Side-chain changes in a minibinder against a DUF1858 domain-containing protein

The surface that this minibinder covered on its target, a DUF1858 domain-containing protein, ran from a cysteine-bearing loop, across a methionine and a tyrosine, to a pair of glutamates and a helix carrying an alanine and a histidine. All structures and shifts in binding described here came from computation, not experiment.

Target sequence: MKLIKKEDKIGKVLKKFPQTAEIFNEFGLYCVGCMASEYETIEEGAKAHGKKDVEIEELVKKLNLKL

Starting binder, 94 residues: SGMSMDETVALLRAGPSEAEQDAMIESLIEQQGLRELVKKNPRAAEFIRHERRASIQILGRIFRKENISDEKAREMVESNAEAIKARAIEIARQ

This is the structural model for those sequences.
Amino acid sequence: MKLIKKEDKIGKVLKKFPQTAEIFNEFGLYCVGCMASEYETIEEGAKAHGKKDVEIEELVKKLNLKL
Amino acid sequence: SGMSMDETVALLRAGPSEAEQDAMIESLIEQQGLRELVKKNPRAAEFIRHERRASIQILGRIFRKENISDEKAREMVESNAEAIKARAIEIARQ
């Protein structure tokens, strides 16, 4: 069962599942001033950091495994 | 002779060219006193430049899409700059 999707806002995921911060850090999606995470989806933030679709899928998989 | 916060916000809203992005990144490195850290630590330097470029895209998109006031935009830019600096220092200590 997948509770986290690439369309979810990064800030919402971090608030609901604080343990996911470790995974975001591993993928280089360090909180962009924290305030931006309220507006950015996982997919949008990853693309801004140069991640391709396959890397975004891997990120979402690891986020869900961390739950 | 750095770029002011109001100039930074205006550029982010307008969508800076690659040359303007490079200038914004280097200006902030100078303003935050990170020149020696960047010179001495390639990992921190790579992080700063990569993360700043990503931040330019992210913040610019938000400012254009979400009708962010100038006051809140300045807060977001400042908070982002401080978070990147703090992380770069942590990287340099590894």

The binder met this surface with its fourth and fifth helices and the loop between them. Each candidate was built on the running best and compared with it.

The first candidate, S79Q/N80Y, altered helix 5, where S79 hydrogen-bonded to the backbone of target G33 and N80 only grazed target V32 and G33. Computed binding went up, and both changes were kept. Q79 lay against target C34 and hydrogen-bonded to the backbone of M35, while Y80 met target C31 and A36. The larger side chains probably reached surface that the short ones had left uncovered.

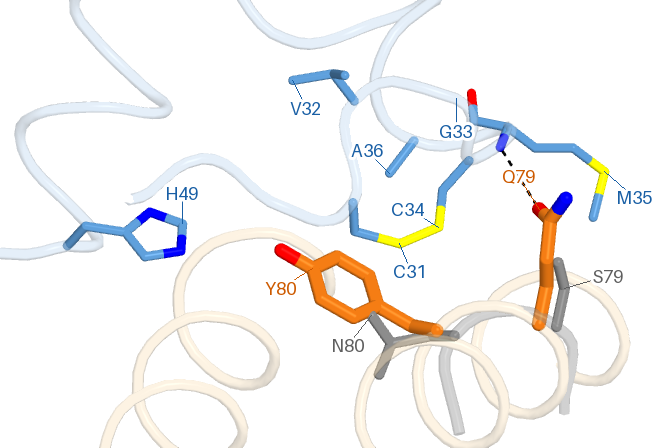
S79Q/N80Y, with old side chains in gray, new ones in orange, and target residues including C31, C34, M35 and A36 in blue. These views use one predicted model apiece and draw its polar contacts as dashes; a bond that most other predictions lack is treated as absent in the text.

I62V/A83I changed a helix 4 isoleucine resting on target A36 and Y39 and a helix 5 alanine touching target C31. The candidate was predicted to bind worse and was dropped. V62 touched target Y39 and E40 but not A36, and I83 stayed on C31. Poorer filling at 62 or an awkward branch at 83 may have been responsible.

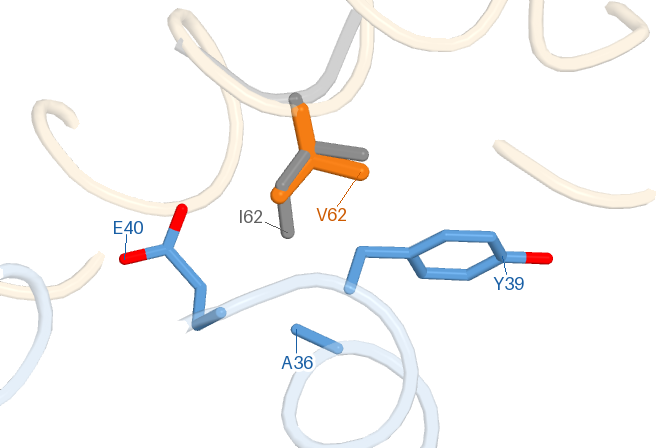
I62V beside target A36, Y39 and E40.

In R52Y/A83S, the helix 4 arginine had no lasting contact with the target, while A83 sat on target C31. Predicted binding was weaker, so the running best stood. Y52 found no steady partner either, and S83 still touched C31, leaving the loss without a clear explanation at either position.

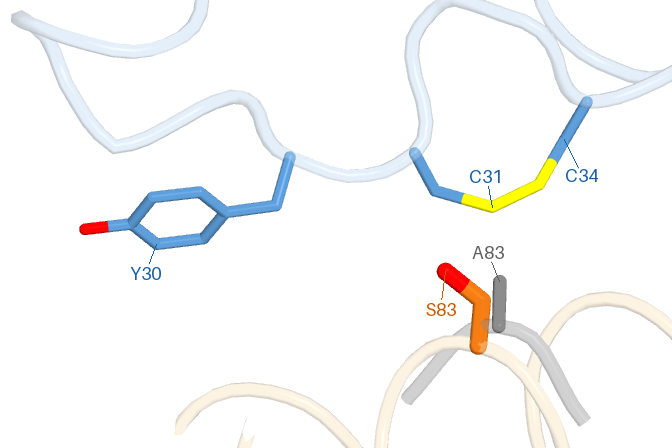
A83S near target Y30, C31 and C34.

A54Y/I62M replaced the helix 4 residues lying against target H49 and against A36 and Y39, respectively. Computed binding fell sharply, and the pair was discarded. The binder could not be placed reliably on the target, so its new contacts were unknown. One possibility is that tyrosine needed far more room than the alanine's site offered.

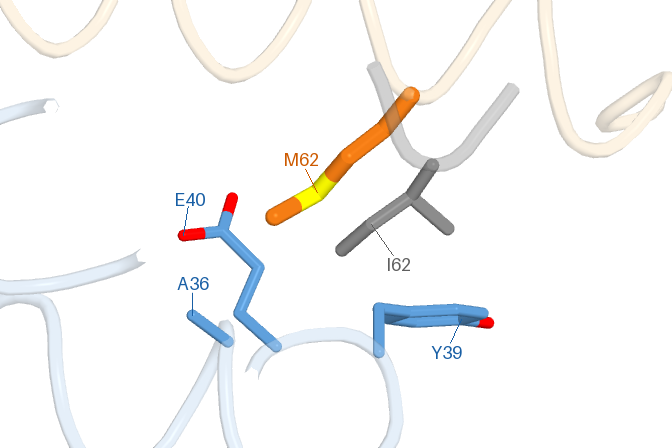
I62M with target A36, Y39 and E40.

Q57V/A83N involved Q57 on helix 4, which touched target A48, and again A83 on target C31. This candidate was predicted to bind better and became the running best. V57 kept the A48 contact and N83 reached target C34 as well as C31, although binder Y80 left target A36. Valine may have suited the alanine's methyl group, and asparagine the shape of the cysteine loop, but their contributions could not be separated.

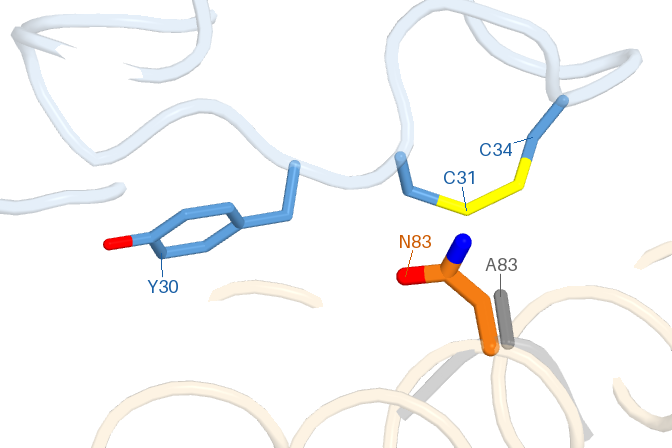
A83N alongside target Y30, C31 and C34.

Q79H/N83S exchanged the glutamine that touched target C34 and bonded to the M35 backbone, along with the asparagine spanning target C31 and C34. Predicted binding was much weaker, and neither change was kept. H79 lay on C34 and M35 without the hydrogen bond, and S83 scarcely reached the cysteines. Binder K72 also lost a hydrogen bond to target Y39, so helix 5 had probably loosened along its length.

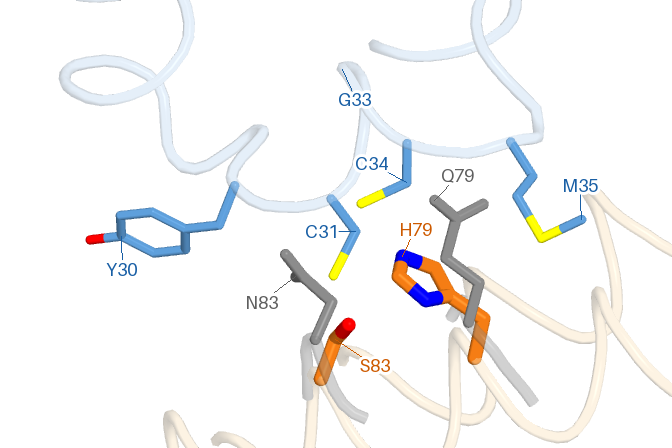
Q79H/N83S facing target C31, C34 and M35.

I58N/N83W paired another replacement of that asparagine with a change at I58, which lay on target E40 and A48 from helix 4. Computed binding dropped steeply, leaving the running best in place. N58 hydrogen-bonded to E40 but gave up A48. W83 added target Y30 to the cysteine contacts, while binder R87 lost Y30. The new contacts apparently did not repay the lost packing.

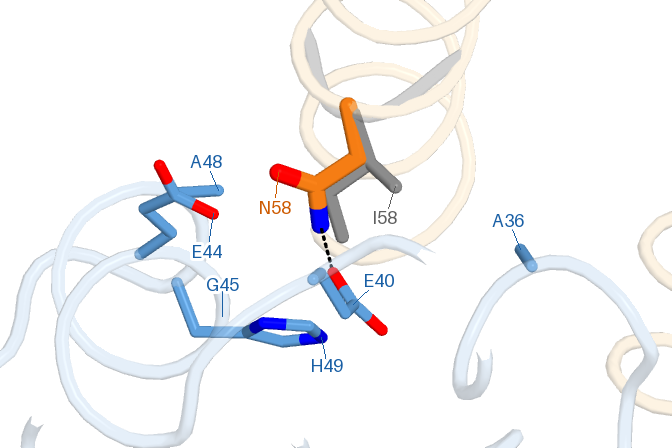
I58N among target A36, E40, A48 and H49.

A54G/R61P changed the alanine on target H49 and the helix 4 arginine that formed a salt bridge with target E40, lay along E44 and bonded to its backbone. The candidate was predicted to bind far worse and was set aside. No dependable arrangement of the complex emerged. Glycine and proline both tend to destabilize helices, and proline cannot form a salt bridge, so fold and interface may both have suffered.

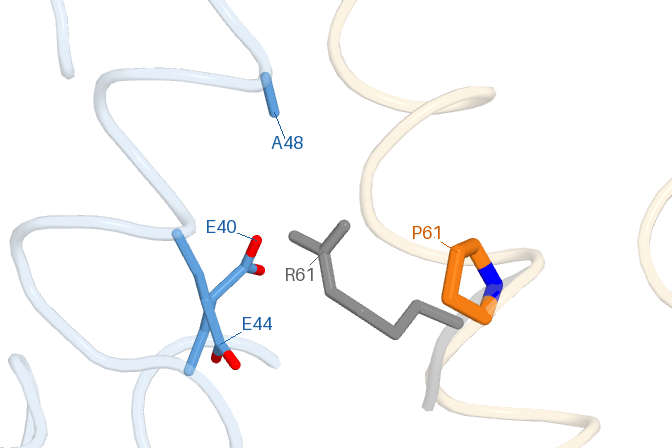
R61P near target E40, E44 and A48.

Y80N/N83S altered the tyrosine on target C31 and the asparagine on C31 and C34. Computed binding went down, and Y80 and N83 stayed. N80 still touched C31, but S83 only brushed the target loop, and binder H50 lost its hydrogen bond to the backbone of target H49. The smaller pair probably covered the loop less well.

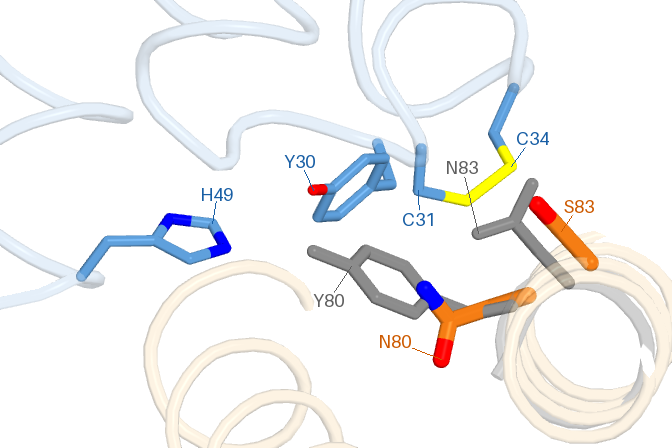
Y80N/N83S with target Y30, C31, C34 and H49.

V57W/R61H replaced the valine on target A48 and the arginine engaging target E40 and E44. Predicted binding weakened greatly, and the candidate was dropped. W57 remained on A48 and H61 hydrogen-bonded to E44, but the E40 salt bridge disappeared, as did the bond from binder H50 to target H49. Histidine, shorter and mostly uncharged, was probably a poor substitute beside the glutamates, though tryptophan's bulk may also have mattered.

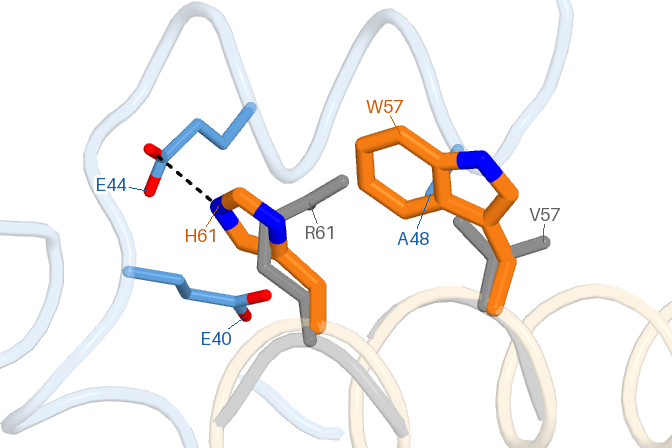
V57W/R61H opposite target E40, E44 and A48.

In I62Y/K65E, the isoleucine had contacted target A36, Y39 and E40, while K65, further along helix 4, just skimmed target E44. This pair was predicted to bind much worse and was not retained. Its position on the target was too uncertain to read contacts from. Crowding by the tyrosine or repulsion between E65 and the target's glutamates could have contributed.

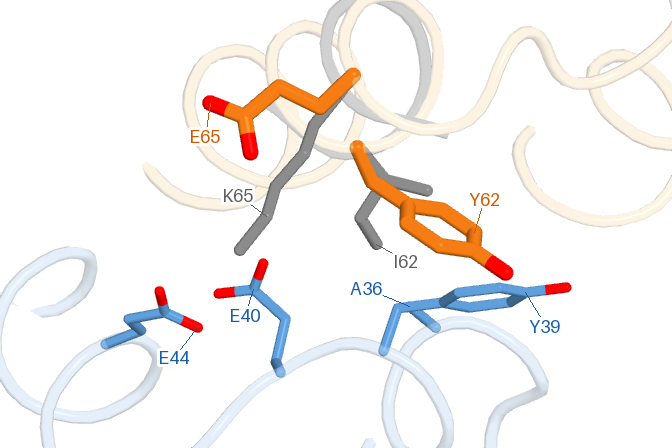
I62Y/K65E laid onto the earlier design's pose, beside target A36, Y39, E40 and E44.

F47L/E82D changed a helix 4 phenylalanine lying on target Y30 and a helix 5 glutamate with no regular target partner. Predicted binding was stronger, and both changes were carried forward. L47 stayed on Y30 and D82 remained unengaged, while binder E51 gained contact with Y30 and binder K72 left target M35. The smaller leucine may have let Y30 settle against helix 4, although an indirect effect of D82 could not be excluded.

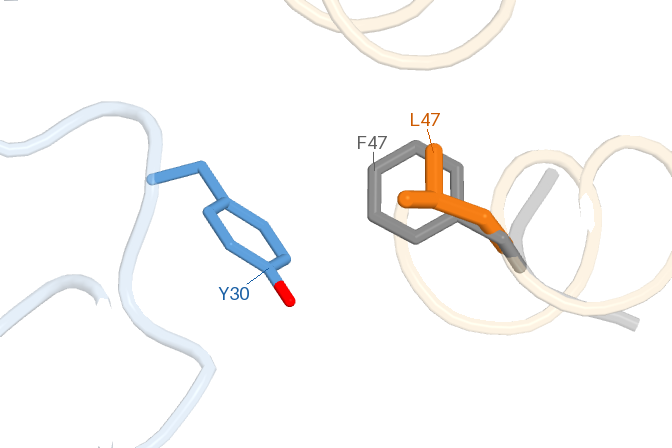
F47L next to target Y30.

I58K/Y80V replaced the isoleucine on target E40 and A48 and the tyrosine on target C31. Computed binding went down by a large margin, so the running best held. K58 made a salt bridge with E40 and touched target A36 but left A48, and V80 hardly met the cysteines. The added charge pair seemingly could not offset the thinner packing.

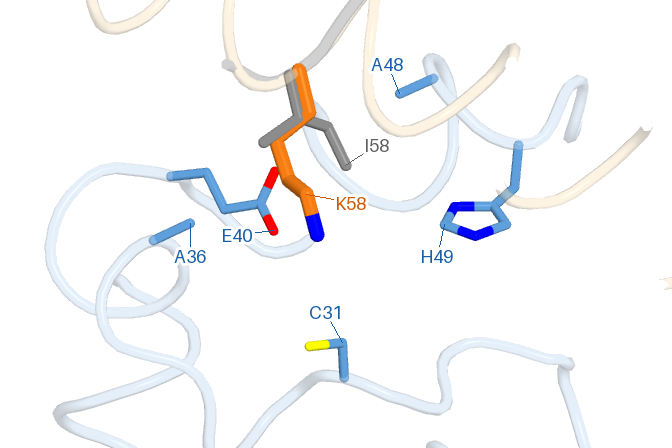
I58K amid target A36, E40, A48 and H49.

I68M/N83L changed the isoleucine in the binder's connecting loop, which leaned on target Y39, and the asparagine on target C31 and C34. The candidate was predicted to bind worse and was discarded. M68 kept Y39, and L83 kept the cysteines while adding target M35. These contacts did not account for the decline.

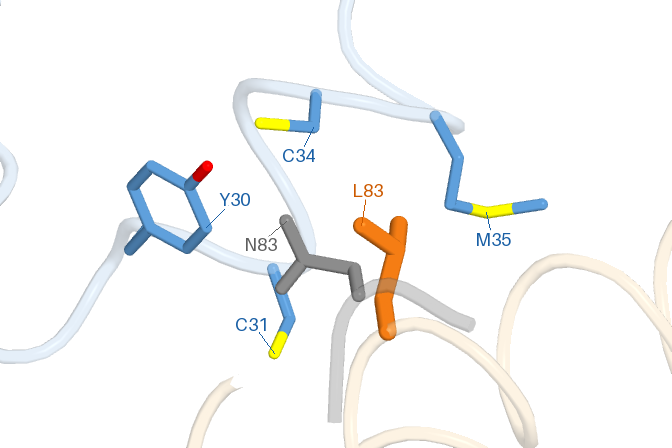
N83L by target Y30, C31, C34 and M35.

K72E/N83Y reversed the charge of a helix 5 lysine hydrogen-bonded to target Y39 and again replaced the asparagine on the cysteines. Predicted binding was far weaker, and neither change survived. E72 still bonded to Y39 and also touched target M35. Y83 lay on target Y30 and C31 and bonded to the Y30 backbone, but left C34. Binder E51 and R87 both lost Y30, suggesting that the new ring displaced them, though the charge reversal may have shared the cost.

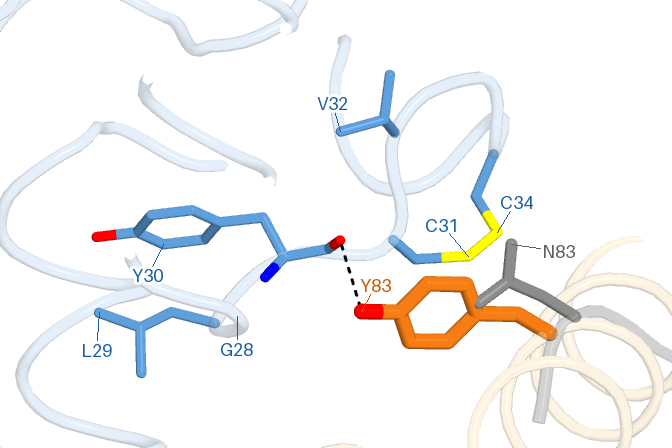
N83Y at target Y30, C31 and C34.

I58V/I62A shortened the isoleucines resting on target E40 and A48 and on A36 and Y39. Computed binding fell a long way, and the running best was unchanged. V58 retained only E40 and A62 only Y39. Although binder Y80 picked up A36, the trimming probably left a gap in the middle of the interface.

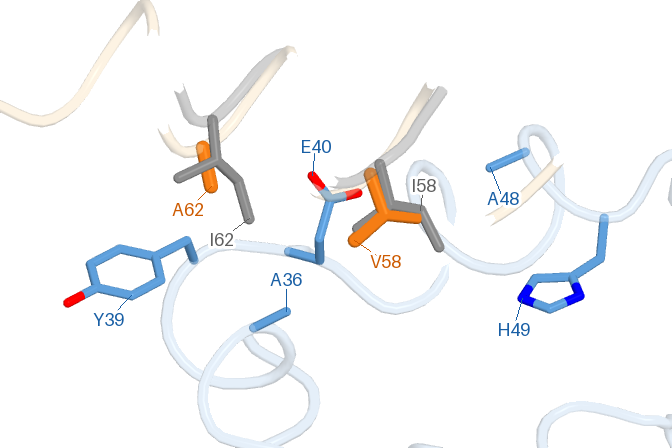
I58V/I62A across from target A36, Y39, E40 and A48.

The best design overall carried F47L/Q57V/S79Q/N80Y/E82D/A83N. It was predicted to bind far better than the starting binder, and its interface was modelled with confidence.

Final sequence: SGMSMDETVALLRAGPSEAEQDAMIESLIEQQGLRELVKKNPRAAELIRHERRASIVILGRIFRKENISDEKAREMVEQYADNIKARAIEIARQ

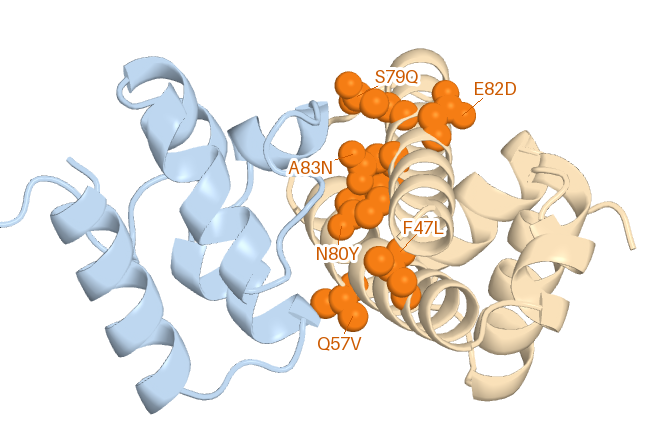
The whole final complex, with the target in pale blue, the binder in pale orange and side chains that differ from the start as orange spheres.

Because changes came in pairs, the preference at any single position remained an inference. On binder helix 4, the predictions favored a closely fitted nonpolar core: a small A54 against target H49, V57 and I58 over target A48, and I62 on target A36 and Y39. Beside it they favored the long, positive R61 paired with target E40, and at the edge L47 on target Y30. Binder H50 and E51 hydrogen-bonded to target H49, M76 covered target M35, A36 and Y39, and R87 lay on target Y30, but none of these was varied.

On helix 5, the predictions favored side chains that reached the target's cysteine loop and the residue just beyond it: Q79 bonding to the M35 backbone, an aromatic Y80 on C31, and a medium-sized, polar N83 across C31 and C34. Binder I68 and K72 held target Y39. The predictions argued against shrinking either core isoleucine, polar or charged residues at 58, large rings at 54, 57 or 62, helix-breaking residues in helix 4, loss of the R61 salt bridge, and serine or bulky side chains at 83. New hydrogen bonds or salt bridges did not rescue predicted binding in candidates that gave up the core packing of I58.